# A helical minibinder for an HI0074-family protein

The starting design is a 70-residue minibinder with three helices. Its target is an HI0074-family nucleotidyltransferase substrate binding protein, or possibly one domain of it, from unclassified Candidatus Dependentiae. All structures and binding outcomes here are computed, not measured.

Target sequence: MERLNQKLASAQKALMRFEEALVKMEAQGEISDYELIRDSVIQRFEFTYEMTWRLLRLFLEKVKLVSLDQLTSPRQIFRVAAQVNILSSADLKIVSDIIEDRNKTTHTYDEEVAEEIAHKLRLYADFMKSIIEQTFLSYYYILRYDSVCAKSAHPEYFFEEKMYRGRIAVNNFW

Starting binder: MSFEELMSRLKALPDDKQKIYESLLSGALKFLVSKFGGDNDDSEGEIEKKEKEVMDYPNGMFDDLEKLVA

Predicted complex (target, then binder):
Amino acid sequence: MERLNQKLASAQKALMRFEEALVKMEAQGEISDYELIRDSVIQRFEFTYEMTWRLLRLFLEKVKLVSLDQLTSPRQIFRVAAQVNILSSADLKIVSDIIEDRNKTTHTYDEEVAEEIAHKLRLYADFMKSIIEQTFLSYYYILRYDSVCAKSAHPEYFFEEKMYRGRIAVNNFW
Amino acid sequence: MSFEELMSRLKALPDDKQKIYESLLSGALKFLVSKFGGDNDDSEGEIEKKEKEVMDYPNGMFDDLEKLVA
Repeated sequence: MERLNQKLASAQKALMRFEEALVKMEAQGEISDYELIRDSVIQRFEFTYEMTWRLLRLFLEKVKLVSLDQLTSPRQIFRVAAQVNILSSADLKIVSDIIEDRNKTTHTYDEEVAEEIAHKLRLYADFMKSIIEQTFLSYYYILRYDSVCAKSAHPEYFFEEKMYRGRIAVNNFW
Repeated sequence: MSFEELMSRLKALPDDKQKIYESLLSGALKFLVSKFGGDNDDSEGEIEKKEKEVMDYPNGMFDDLEKLVA
């Protein structure tokens, strides 16, 4: 069974590795192996993108109780994530760009394609960071302040006393 | 305070307090990676134990976030 904390951790770990590689690529004036580093960064982008939409899918299904029938593609998953305020409607333009560039990564043997994608990767990392952080904050806010929804998603964390009308989480636990 | 209100207040913080917010959030996510970031050979019971151990983290973090926007 996939668990939300495990998906959050996986997405965050992927992002951290992607950002680490970005730092090296951005310092490339001192690094002779730019093209090898760039190609590694693009691969980390691919993995981080996959972890990000898989995190969103699980969050939307298990926490927001969205039917899997509405979560059938990354584009649909991001669209629904905007409906629950993980990202804004304005951010859907960035989503379209990410999806398009993710699909182009099968062509990064073309140096012009690889370089075009590379110039946008900092923007994409910052965006996916925001999504992971918003998903984390939304989930843990619910765990702290919405005992009924949290019990539905993670019944193993709660005794009846801890879930007493949301006030047990504030009163007895804290 | 609603989630939307809290997020709005955090977004409006001055730069020095935004750095505190980012540090708290970064720390929380690093903690989560340390607990769940390895290969998952754990049994269902061991995973449930880990998740119970991290339950207290949201309370501490949100207490600090609410103080930050007060």

The binder's helix 1 meets target Leu137, Ser138 and Tyr141. Helix 2 lays nonpolar side chains across target Phe136 and the stretch from Asn5 to Lys13. Helix 3 runs from target Arg3 to Tyr140 and Arg144, with salt bridges at both ends. Each candidate mutates the working design, the best binder so far, and is compared with it.

## Helix 3 and the edge of helix 2

Provided E51L+E66Q is present, the binder's hold on the target is predicted to loosen sharply. Binder Glu51 pairs with target Arg3, and Glu66 with target Arg144. Neither leucine nor glutamine can form a salt bridge, which may explain the loss, but the candidate has no reliable pose and the mutations cannot be judged separately. It is discarded.

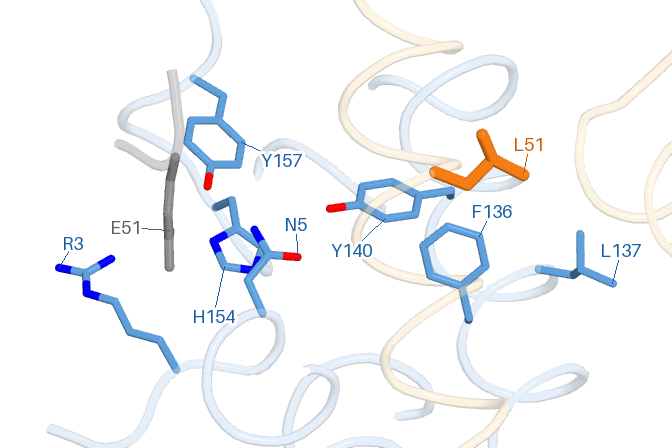
E51L overlaid on the earlier pose near target Arg3 and Asn5, with the old side chain gray, the new one orange and target residues blue. In every panel, a dashed line is a polar contact in that particular model; the discussion ignores those that don't recur across predictions.

A28F+D56I leaves predicted affinity about the same. Binder Phe28 rests on target Phe136, as the alanine does, while Ile56 only grazes target Tyr140 and Tyr157, where aspartate has no lasting contact. The pose shifts, adding contacts with target Met16 and Leu143 but giving up others with Leu137 and Arg3. The extra bulk seems merely to rearrange the interface, and the working design stands.

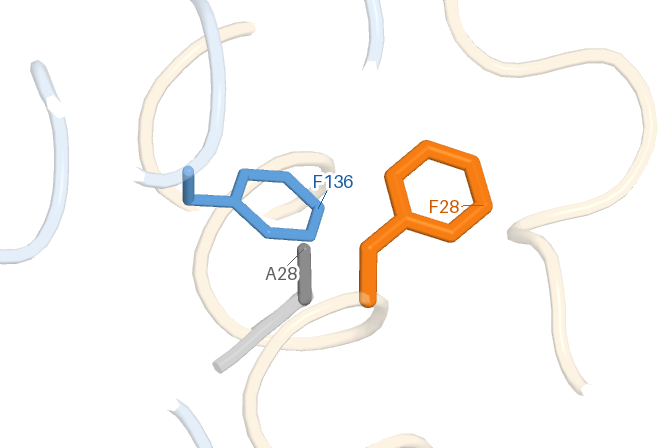
A28F beside target Phe136.

For the F62P variant, the interface is expected to bind far worse. Binder Phe62 nestles among target Leu137, Tyr140, Tyr141 and Arg144; with proline, no dependable pose emerges. Proline removes the aromatic ring and lacks the backbone NH that a helix uses for hydrogen bonding, so both packing and helix shape probably suffer. Phe62 stays.

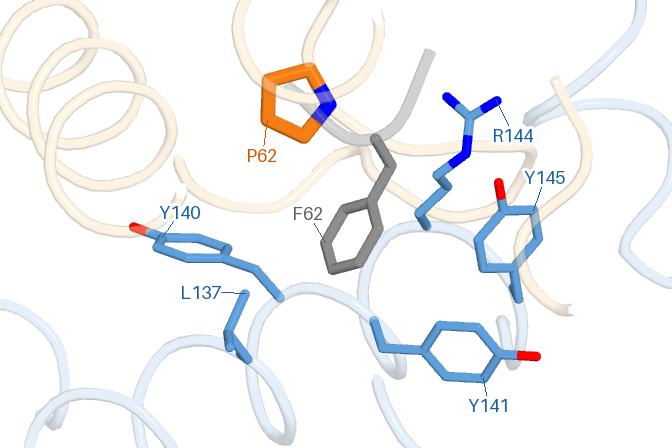
F62P overlaid on the earlier pose, among target Leu137, Tyr140, Tyr141 and Arg144.

## Around the target's first helix

Computed affinity following N40D is roughly maintained. Binder Asn40, in a loop, only brushes target Gln6, and aspartate makes no persistent contact. Binder Glu51 also stops packing against target Arg3. These contacts appear to contribute little, and the mutation is not kept.

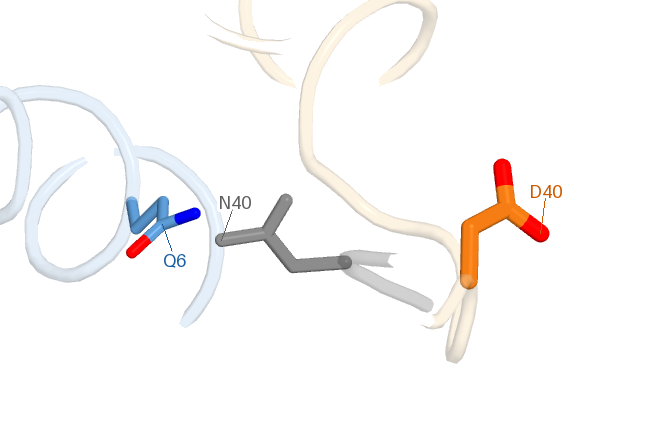
N40D near target Gln6.

When G27N+F36L is applied, the predicted hold should persist almost unchanged. Binder position 27 stays clear of the target with either residue. Leu36 covers target Asn5 and Gln6 as phenylalanine does, although binder Leu32 slips off Asn5. A smaller nonpolar side chain seems sufficient here, but the pair offers no gain and is dropped.

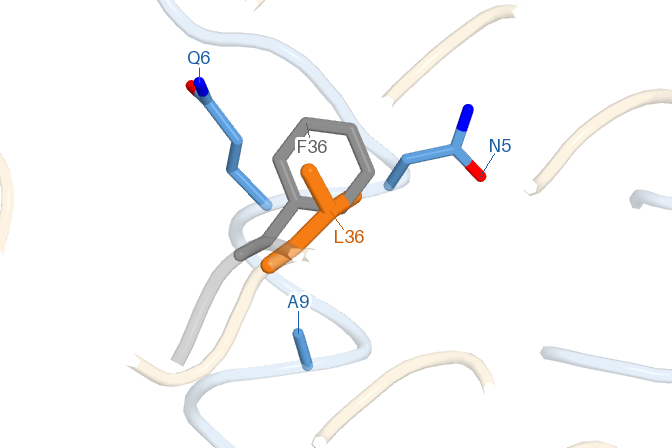
F36L with target Asn5, Gln6 and Ala9.

Provided E51N+N59Q is present, modelled binding holds about level. Binder Asn51 trades the salt bridge with target Arg3 for hydrogen bonds to target Asn5 and the Glu2 backbone. Gln59 makes a backbone hydrogen bond with target Arg144, which Asn59 scarcely reaches, and new packing appears at target Ala9 and Met16. The Arg3 bridge thus looks replaceable, at least when other contacts form. Neither mutation is adopted.

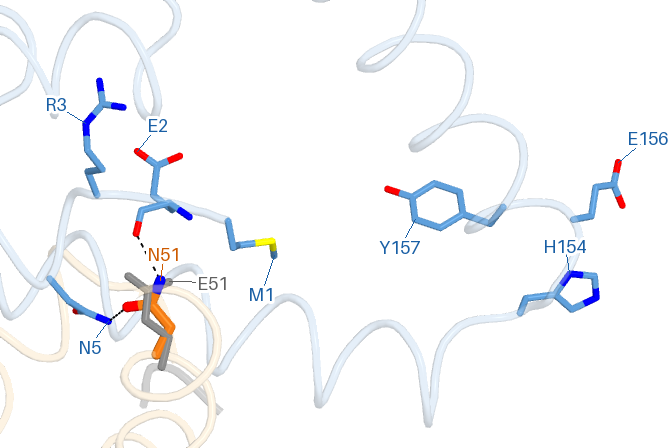
E51N among target Glu2, Arg3 and Asn5.

## The aromatic patch and its surroundings

P58N raises predicted affinity by a large margin. In helix 3, binder Pro58 touches target Tyr140, whereas Asn58 lies against both Phe136 and Tyr140. Binder Met55 also gains target Tyr140 and Arg144, while Glu51 loses its packing on Arg3. Replacing proline restores a backbone NH, which plausibly lets the helix settle more closely over the aromatic rings. This candidate becomes the working design.

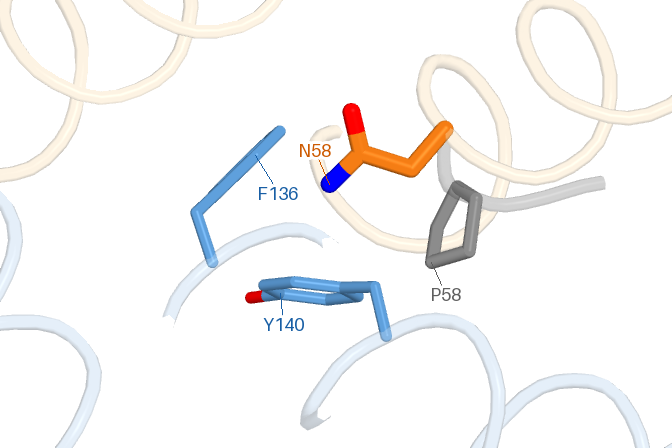
P58N against target Phe136 and Tyr140.

For the E22R variant, predicted binding is much the same. Binder Glu22, in helix 2, has no regular partner. Arginine forms a salt bridge with target Glu133 but also approaches the positive target Lys129, and binder Met55 leaves target Arg144. Attraction and repulsion may cancel, so Glu22 remains.

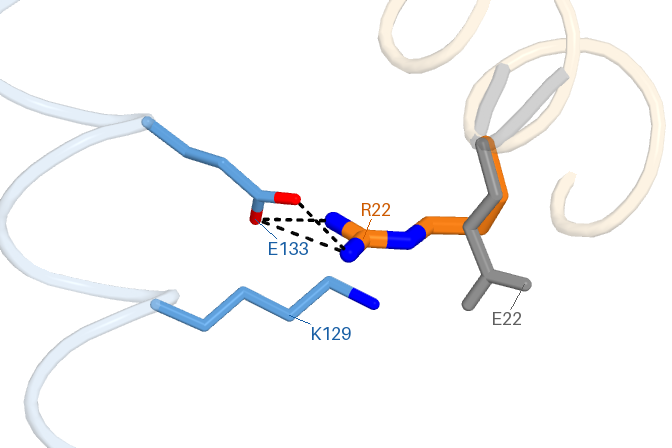
E22R with target Lys129 and Glu133.

## Loops and outlying positions

Predicted affinity following N40D, now on the Asn58 background, is essentially maintained. In this working design binder Asn40 hydrogen-bonds to target Gln6, and aspartate loses that contact. An exposed hydrogen bond competes with water, which may be why it matters so little. The mutation is again set aside.

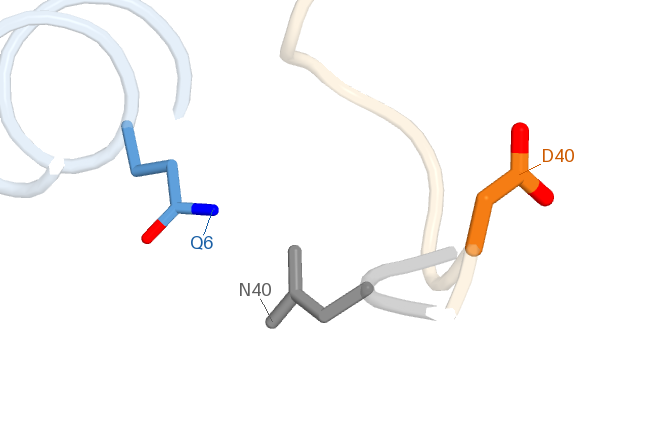
N40D and target Gln6.

When E48K+G60K is applied, the modelled hold on the target strengthens. Neither helix 3 position touches the target consistently, before or after, so contacts do not explain the gain. Lysine favors a helix more than glycine does, and the pair makes the acidic binder less negative. Either effect could help, but neither mutation can take the credit alone. Both join the working design.

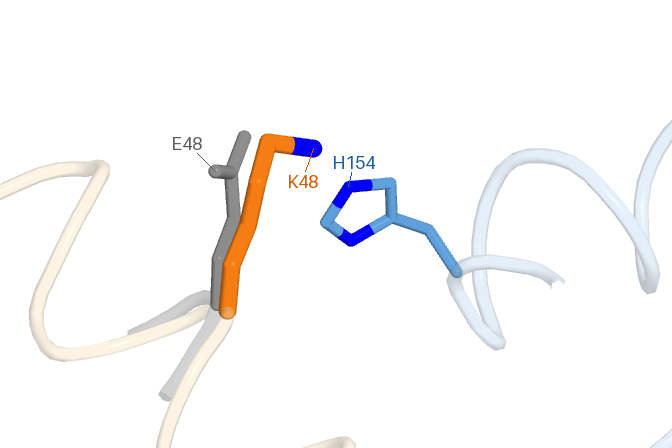
E48K with target His154.

## Packing around the target's Phe136 and Tyr141

Provided L29M+N58P is present, the binder's grip is predicted to weaken greatly. Binder Met29 keeps leucine's contacts with target Gln12 and Phe136. Pro58 keeps target Tyr140 but loses Phe136. Because this reverses the earlier P58N gain, proline is the likelier cause, though the pair alone cannot establish that. The candidate is rejected.

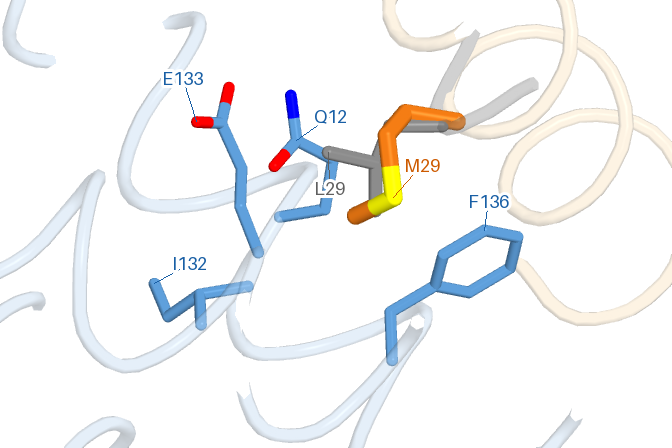
L29M near target Gln12 and Phe136.

S2D makes little difference to computed affinity. Serine and aspartate both just skim target Tyr141 from the binder's N-terminal loop, and binder Glu4 picks up a hydrogen bond to target Asn85. Position 2 seems too peripheral for the added charge to count, and the working design keeps serine.

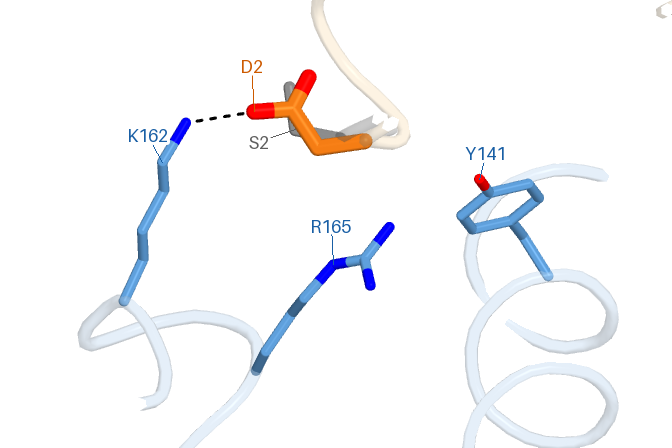
S2D with target Tyr141, Lys162 and Arg165.

For the E51D+F62D variant, the interface is predicted to bind much worse. The shorter binder Asp51 retains a hydrogen bond to target Asn5 but loses the Arg3 bridge. Asp62 still touches target Tyr140 and gains a salt bridge with Arg144, yet abandons Leu137 and Tyr141. Binder Val54, Met55 and Asn59 lose contacts too, despite gains at Leu32 and Asn58.

Given the results with F62P and E51N+N59Q, replacing the ring with a charge beside nonpolar surface is probably the larger cost, although it is not isolated here. Both mutations are dropped.

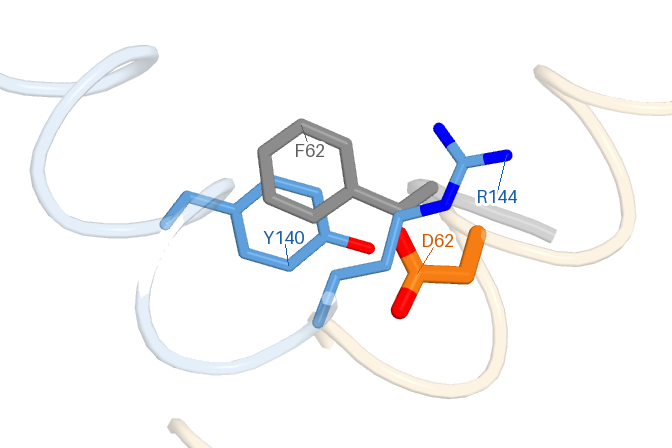
F62D with target Tyr140 and Arg144, the old binder overlaid on the new pose.

## The contact faces of helices 1 and 2

Expected affinity following F36L alone stays about level. Binder Leu36 keeps target Asn5 but no longer covers Gln6. Binder Glu51 gains packing on target Arg3 and Asn5, while Met55 and Asn59 let go of target Arg144. As before, position 36 does not seem to need a ring, but Phe36 is retained.

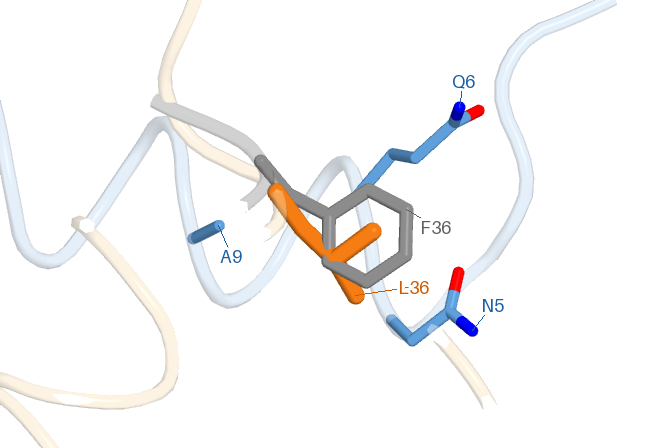
F36L beside target Asn5, Gln6 and Ala9.

When L29M is applied by itself, predicted binding remains much as it is. Methionine, flexible and similar in size to leucine, meets the same target residues, Gln12 and Phe136. This points firmly to proline as the cause of the loss with L29M+N58P. The working design is unchanged.

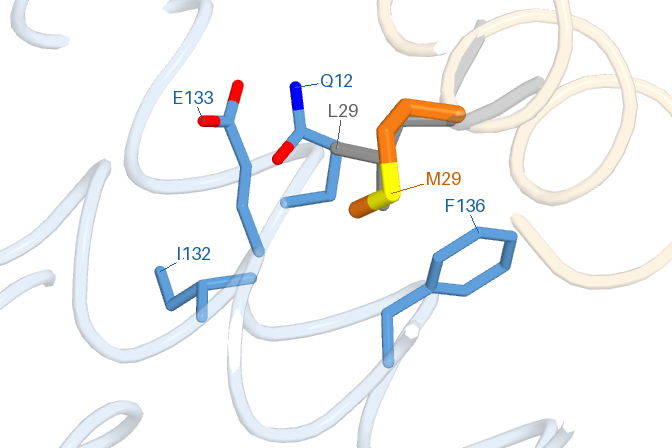
L29M with target Gln12, Glu133 and Phe136.

Provided F3L+V33Q is present, the hold is expected to loosen. Binder Leu3 still meets target Ser138 and Tyr141 but misses Leu137, which phenylalanine reaches. The more polar binder Gln33 keeps target Lys13 but loses valine's contact with Gln12. Binder Leu32 gains target Asn5, while Asn59 loses its backbone hydrogen bond with target Arg144. Thinner nonpolar packing at either mutated site could be responsible, and the pair is discarded.

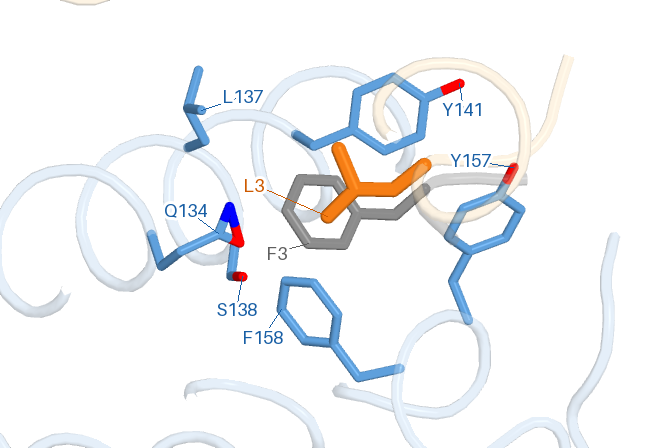
F3L near target Leu137, Ser138 and Tyr141.

## The interface as a whole

The best design carries E48K+P58N+G60K. It is predicted to bind far better than the start, with a confidently modelled interface.

Final binder: MSFEELMSRLKALPDDKQKIYESLLSGALKFLVSKFGGDNDDSEGEIKKKEKEVMDYNNKMFDDLEKLVA

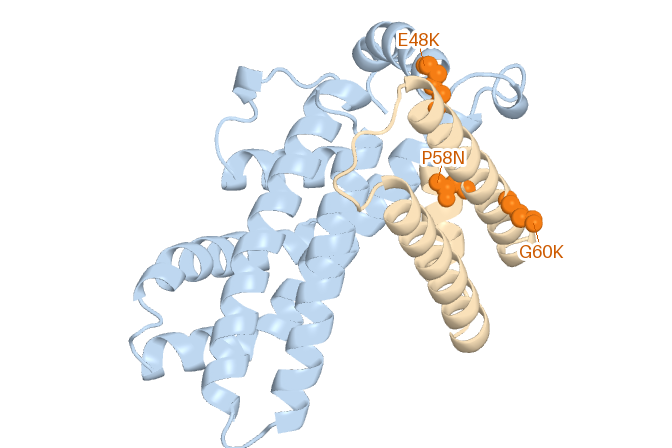
The final complex, with the target pale blue, the binder pale orange and the side chains that differ from the start as orange spheres.

The predictions favor broad nonpolar coverage of target Phe136, Leu137, Tyr140 and Tyr141. Binder Phe62 appears central, supported by Phe3, Leu25, Leu29, Met55 and Met61. Asparagine is strongly preferred to proline at binder position 58, and lysines at 48 and 60 help as a pair, without touching the target.

Along the target's first helix, the modelled interface accepts leucine or methionine at binder position 29 and phenylalanine or leucine at 36. Val33 and Phe3 are safest kept, since changing them together lowers predicted affinity. Acidic binder residues at 63 and 66 complement target Arg144, while position 51 appears to suit a polar side chain that reaches target Arg3 or Asn5.

The predictions argue against proline at binder positions 58 and 62, against trading the Phe62 ring for a charge, and against making Glu51 nonpolar while also neutralizing Glu66. They show little reward for the charges tried at peripheral positions 2, 22 and 40.